Side-chain requirements for a minibinder against a restriction endonuclease S subunit

The site on restriction endonuclease subunit S from Thiolapillus sp. poses a mixed chemical problem. Nonpolar helical side chains lie among charged ones, beside an extended loop with backbone groups available for hydrogen bonding. A binder, here of 65 residues, has to cover the nonpolar surface while accommodating the polar groups.

The target sequence, possibly one domain of the protein, is: RMSGKEAKAVVPKLRFPEFREAGAWEEKEVGEIFKVTRGEVLSMRLVSDMPSETTPYPVYSSQTKNNGLSGYYSDFLYENAITWTTDGANAGDVNYRPGKFYCTNVCGVLINNDGYANVFIAELLNTITRKHVSYIGNPKLMNGVMAKIKIILPPLPEQQKIAHCLSSLDEVIGLQAKKVQALKQHK

The starting binder is: MPLKYQRLESPDGIILDLFENEDGELVIRLENKKTGSRVEMVADKKDFKAIFLKFIQGFSEEEDD

The two are predicted to dock like this:
């Protein structure tokens, strides 16, 4: 029996064959991996409903529809980063944001340019963050709390494999949802 | 559909396969290579992702926090 609570390193029971010898997953705090920051105030008057040559960048905020997409803007704040909703009914909602984007000040942002900002880490955090939301008054998950959340994760190549699988699944789910909606409308 | 055949294995001969079948359904299949036992299930799309995340975080000899 292998044991080592102090080691903080665990081996998954099931693994992709190419990572059989990759070693243990390790526990880390979010703040050890990411720069933890936030978005900026933006007047909705400046946000377009559709992308264009002058407003190509998505704007994310706190609503659940369209994974927080509020519209499009002429500038961006971040690129290839993870956002979470800091305030409100959806506090703790986590999403990976590919490409250049803007987000409002009700979004926290996790930045890492070495590959740790990916779909897998965002989905992993999404299973954890709700228990860290403070419900005294307006629900909140503040930067300091997010930074201290502990996650157990594999080396980057394995994270990329998992992230690819999750992205492929999301695409399948999206296509099937559109198909179901079309069928309902014909009846 | 871009979901490719994905396979996870354990040292003791358990195989987990994740794939999209010909009907577009998301399938989880477990096989025990030692016994030849095999089970498959079609999972709802939301449950499928959650189940996958649970399997990849299934660690051996975990202790209580």
């Amino acid at each position: 029996r292998m044991s080592g609570k102090e080691a903080k390193a665990v081996v998954p029971k099931l693994r992709f064959p190419e990572f059989r010898e990759a070693g243990a997953w390790e526990e880390k705090e979010v703040g050890e991996i990411f720069k933890v920051t936030r978005g900026e105030v933006l007047s909705m008057r400046l946000v377009s409903d559709m992308p264009s040559e002058t407003t190509p960048y998505p704007v994310y905020s706190s609503q659940t529809k369209n994974n927080g997409l509020s519209g499009y803007y002429s500038d961006f704040l971040y690129e290839n980063a993870i956002t979470w909703t800091t305030d409100g009914a959806n506090a703790g909602d986590v999403n990976y944001r590919p490409g250049k984007f803007y987000c409002t000040n009700v979004c926290g942002v996790l930045i890492n340019n070495d590959g740790y900002a990916n779909v897998f880490i965002a989905e992993l955090l999404n299973t954890i963050t709700r228990k860290h939301v403070s419900y005294i008054g307006n629900p909140k998950l503040m930067n300091g709390v997010m930074a201290k959340i502990k996650i157990i994760l594999p080396p980057l190549p394995e994270q990329q494999k998992i992230a690819h699988c999750l992205s492929s699944l999301d695409e399948v789910i999206g296509l099937q949802a559109k198909k179901v909606q079309a069928l309902k409308q014909h009846k | 559909m871009p979901l490719k055949y994905q396979r996870l294995e354990s040292p003791d001969g358990i195989i987990l396969d994740l794939f999209e079948n010909e009907d577009g359904e998301l399938v989880i299949r477990l096989e025990n290579k030692k016994t030849g036992s095999r089970v498959e299930m079609v999972a709802d799309k939301k449950d499928f992702k959650a189940i996958f995340l649970k399997f990849i975080q299934g660690f051996s000899e975990e202790e209580d926090d």

All structures and binding outcomes here are computed, and none has been measured. Each round modifies the best design so far and is compared with it. Substitutions always refer to the binder.

In round 1, the binder bearing Q6R+L8F is predicted to underperform the starting design, which is retained. Binder Gln6 originally rests against target Phe16 and Cys165, and binder Leu8 against target Leu14, Arg15 and Phe16. The variant cannot be placed reliably on the target. Both replacements are bulkier and may crowd this patch, but their effects cannot be separated.

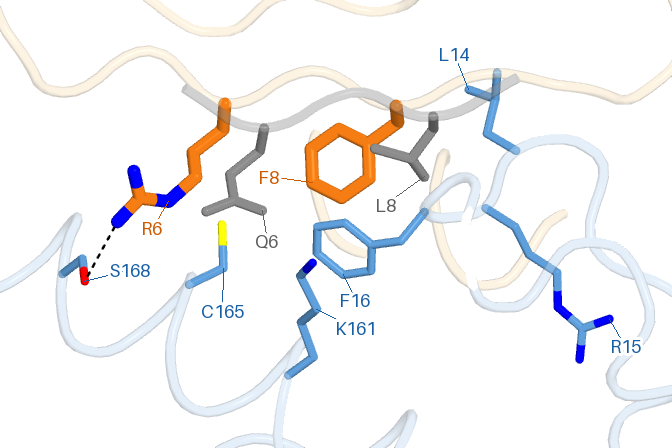
Q6R+L8F near target Leu14, Arg15, Phe16 and Cys165, with old side chains in gray, new ones in orange and target residues in blue. Dashes in these pictures mark polar contacts in a single prediction; the text follows the consensus of the predictions, so the two can differ.

In round 2, K45P+S60A appears to improve predicted binding and is carried forward. Lys45, in the binder's helix, touches target Ile173 and hydrogen-bonds to Gln176; proline keeps only the Ile173 contact. Binder Ala60 preserves the backbone hydrogen bond to target Val11 and adds packing on Lys13. Proline may steady the start of the helix, although either substitution could account for the gain.

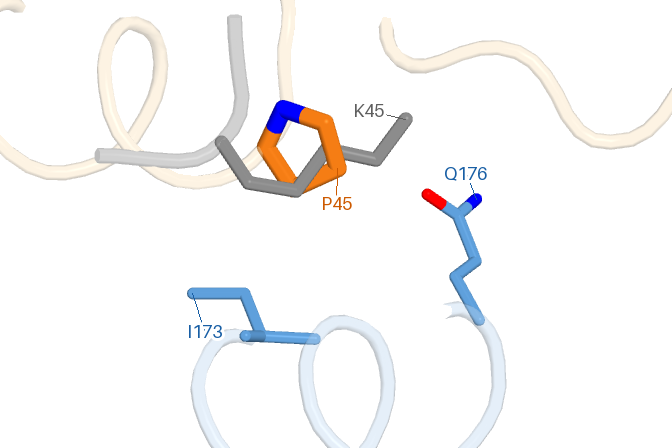
K45P beside target Ile173 and Gln176.

In round 3, P45K+G58V gives a predicted affinity that is severely compromised, and the pair is discarded. No dependable complex emerges. Binder Pro45 had contacted target Ile173, while the loop residue Gly58 had formed a backbone hydrogen bond with target Lys13. Because the starting design accommodates Lys45, valine is the likelier cause, perhaps by restricting a backbone shape open to glycine. It is not tested alone.

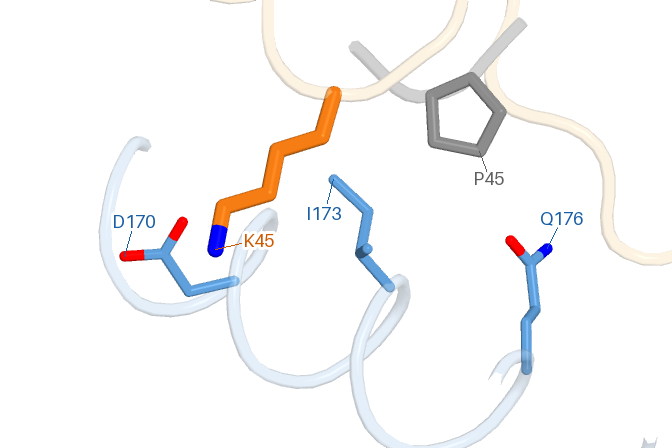
P45K near target Asp170, Ile173 and Gln176.

Round 4 introduces L8A, and computed binding moves sharply downward, so leucine stays. From the binder's first strand, Leu8 spans target Leu14, Arg15 and Phe16. A methyl group would cover far less of that surface, which may explain why the variant has no well-defined binding mode.

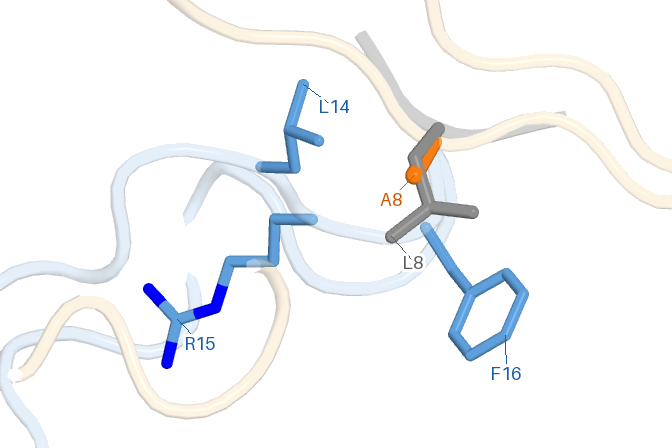
L8A opposite target Leu14, Arg15 and Phe16.

Round 5 makes the change L16I+F48N. The predicted outcome is a steep decline, and neither substitution is kept. Binder Leu16, on the second strand, had met target Leu14, and helical Phe48 had met target Leu169. The new complex is too uncertain to inspect. A small polar amide seems a poor partner for leucine, but the altered branching at position 16 could also contribute.

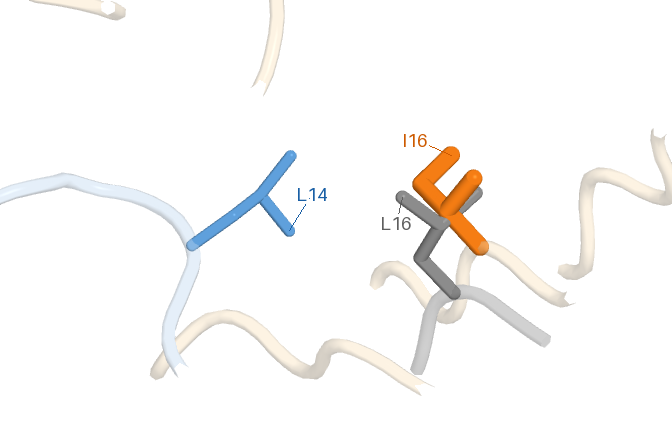
L16I next to target Leu14.

In round 6, P2L+E20Q is predicted to bind better than the best design so far, and replaces it. Binder Pro2 has no consistent target contact at this stage, whereas leucine reaches target Glu171, Val172 and Leu175. Binder residue 20 only grazes target Val172, before and after. Added nonpolar coverage could explain the gain, as could removing a negative charge near an acidic helix.

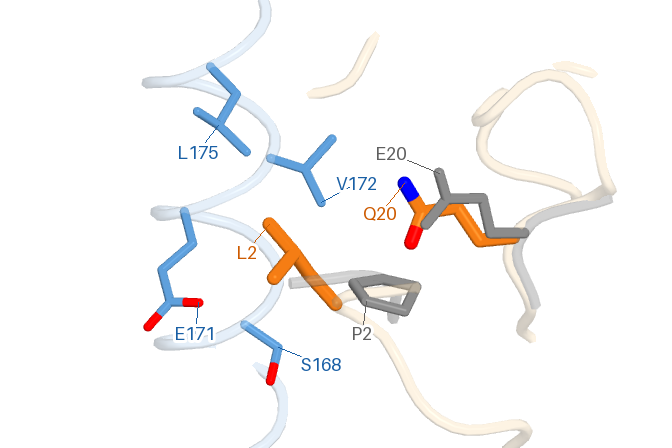
P2L+E20Q along target Ser168, Glu171, Val172 and Leu175.

In round 7, the updated binder bearing L8A is predicted to underperform by a wide margin and is set aside. Alanine retains the contact with target Arg15 but loses Leu14 and Phe16. Binder Gly58 also loses its hydrogen bond to target Lys13, and binder Phe59 shifts from target Val10 toward Lys13 and Leu14. Leu8 thus seems to help position neighboring parts of the interface.

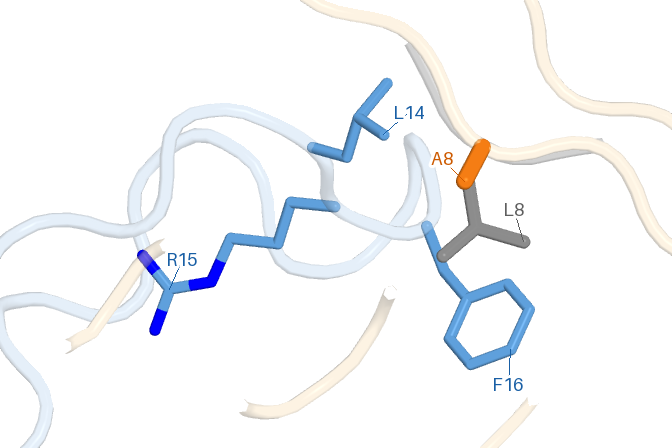
L8A with target Leu14, Arg15 and Phe16.

In round 8, L8A+I14V appears to impair modelled binding greatly and is not adopted. Binder Ala8 touches target Leu14 and Arg15 but misses Phe16, and shortening binder Ile14 leaves little contact with target Leu14. The hydrogen bond from binder Gly58 is again lost. A new one between binder Gln57 and target Thr127 evidently does not compensate.

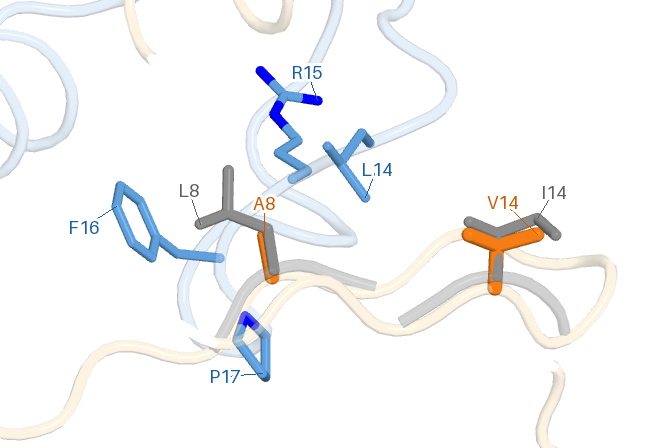
L8A+I14V facing target Leu14, Arg15, Phe16 and Pro17.

In round 9, K46M+F48E gives a much reduced predicted affinity, and the earlier design stands. Binder Lys46 and Phe48 had rested on target Ile173 and Leu169, respectively; the variant has no credible placement. Burying a carboxylate against leucine is generally costly. This agrees with round 5, although both replacements of Phe48 come with a second substitution.

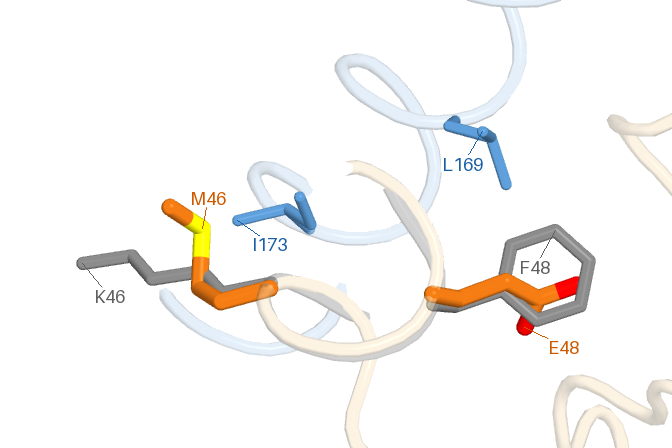
K46M+F48E near target Leu169 and Ile173.

Round 10 introduces L16W+Q20Y, and computed binding falls steeply, so both are dropped. Binder Leu16 had packed against target Leu14, with binder Gln20 just brushing target Val172. Two large rings on the same strand may disrupt the fold or the interface, but no reliable complex is available to show which.

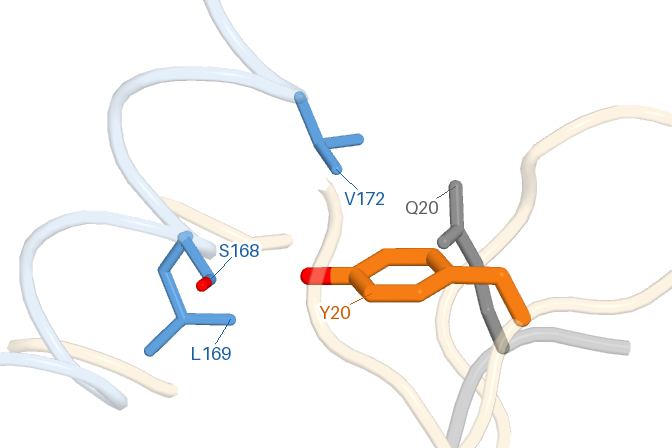
Q20Y near target Ser168, Leu169 and Val172.

Round 11 makes the single change I14V. Predicted binding is essentially unchanged, and isoleucine is retained. With binder Leu8 present, valine still packs against target Leu14, so the extra carbon seems dispensable. This points to L8A as the main cause of the loss in round 8.

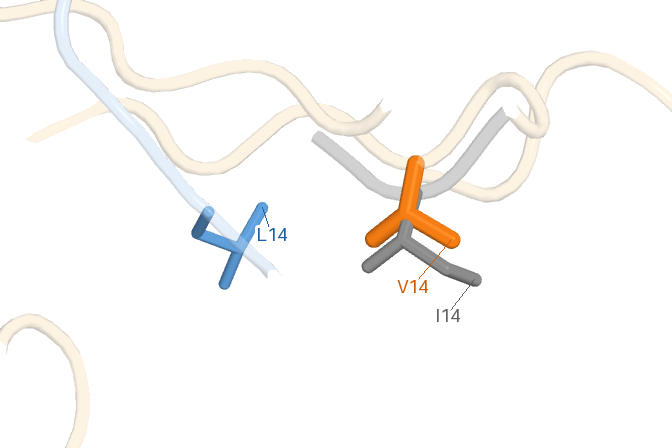
I14V beside target Leu14.

In round 12, Q57T is predicted to bind better than the best design so far and is carried forward. Gln57, late in the binder's helix, packs on target Leu124, whereas threonine only skims Leu124 and Trp25. Elsewhere, target Val172 exchanges contact with binder Leu26 for contact with Pro45. These contacts do not clearly explain the gain.

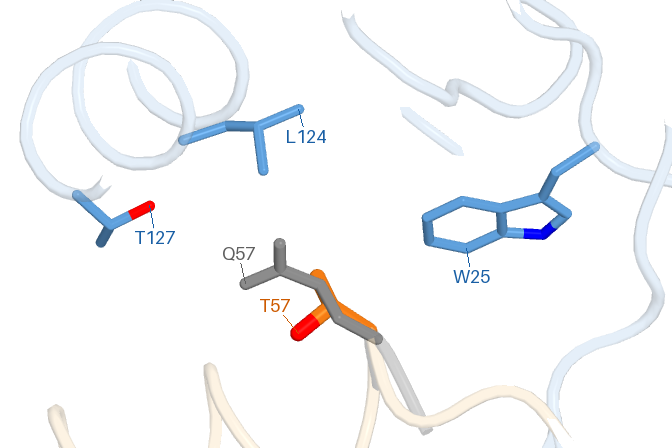
Q57T among target Trp25, Leu124 and Thr127.

In round 13, the binder bearing L2P+L3F is predicted to outperform the best design so far by a large margin, and takes its place. Restored Pro2 gives up target Leu175 but keeps Leu2's contacts with Glu171 and Val172 and its backbone hydrogen bond to Ser168. Binder Leu3 only brushes the target helix, while phenylalanine settles against Cys165 and Leu169. The larger ring plausibly fills space that leucine leaves open.

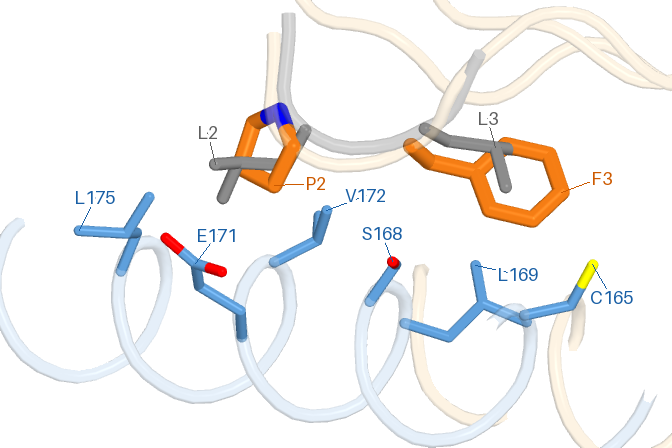
L2P+L3F along target Cys165, Ser168, Leu169, Glu171, Val172 and Leu175.

In round 14, F3L appears to impair predicted binding severely, so phenylalanine remains. Leucine still touches target Leu169 but loses Cys165, and binder Ile56 loses target Phe16. This reversal isolates position 3 and supports Phe3 as the main source of the preceding gain.

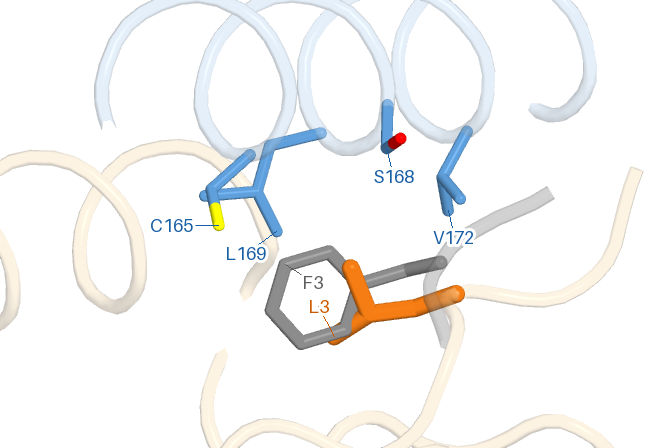
F3L near target Cys165, Ser168, Leu169 and Val172.

In round 15, F52H gives a far weaker predicted affinity and is not kept. From the binder's helix, Phe52 contacts target Phe16, Ile162, Cys165, Leu166 and Leu169; histidine retains only Leu169. Binder Pro2 also loses its hold on the target helix. The smaller, more polar ring seems poorly suited to this hydrophobic pocket.

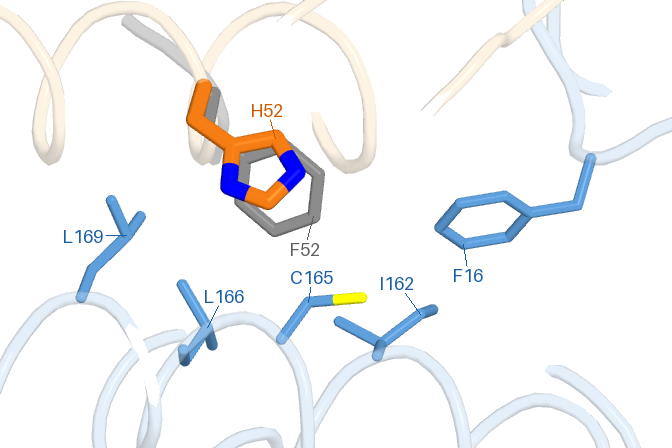
F52H amid target Phe16, Ile162, Cys165, Leu166 and Leu169.

The best design overall comes from round 13 and carries L3F+E20Q+K45P+Q57T+S60A. It has a confidently modelled interface and is predicted to bind far better than the starting design.

Its sequence is: MPFKYQRLESPDGIILDLFQNEDGELVIRLENKKTGSRVEMVADPKDFKAIFLKFITGFAEEEDD

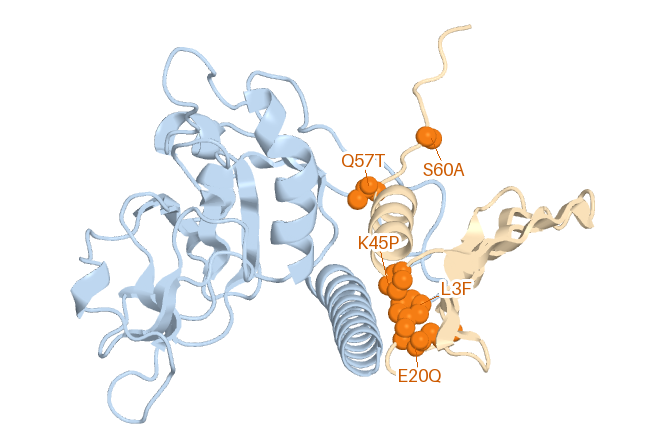
The final complex, with the target in pale blue, the binder in pale orange and side chains that differ from the start as orange spheres.

For this target, the predictions favor well-fitted nonpolar side chains at three binder positions above all: Phe3 against target Cys165 and Leu169, Leu8 across target Leu14, Arg15 and Phe16, and Phe52 in the pocket between target Phe16 and the helix bearing Ile162 and Leu166. Paired substitutions suggest, less firmly, keeping binder Leu16, Phe48 and Gly58. Position 14 accepts isoleucine or valine, and threonine is preferred to glutamine at 57. Gln20, Pro45 and Ala60 belong to favorable pairs but have no individual support.

The modelled interface also includes backbone hydrogen bonds from binder Glu9 and Gly58 to the target loop, and salt bridges from binder Lys49 to target Glu123 and Asp170 and from Glu9 to target Arg20; the salt bridges are untested. The predictions argue against smaller side chains at binder positions 3 and 8 and a polar ring at 52. More tentatively, they disfavor polar residues at 48, valine at 58 and added bulk at strand positions 6, 8, 16 and 20.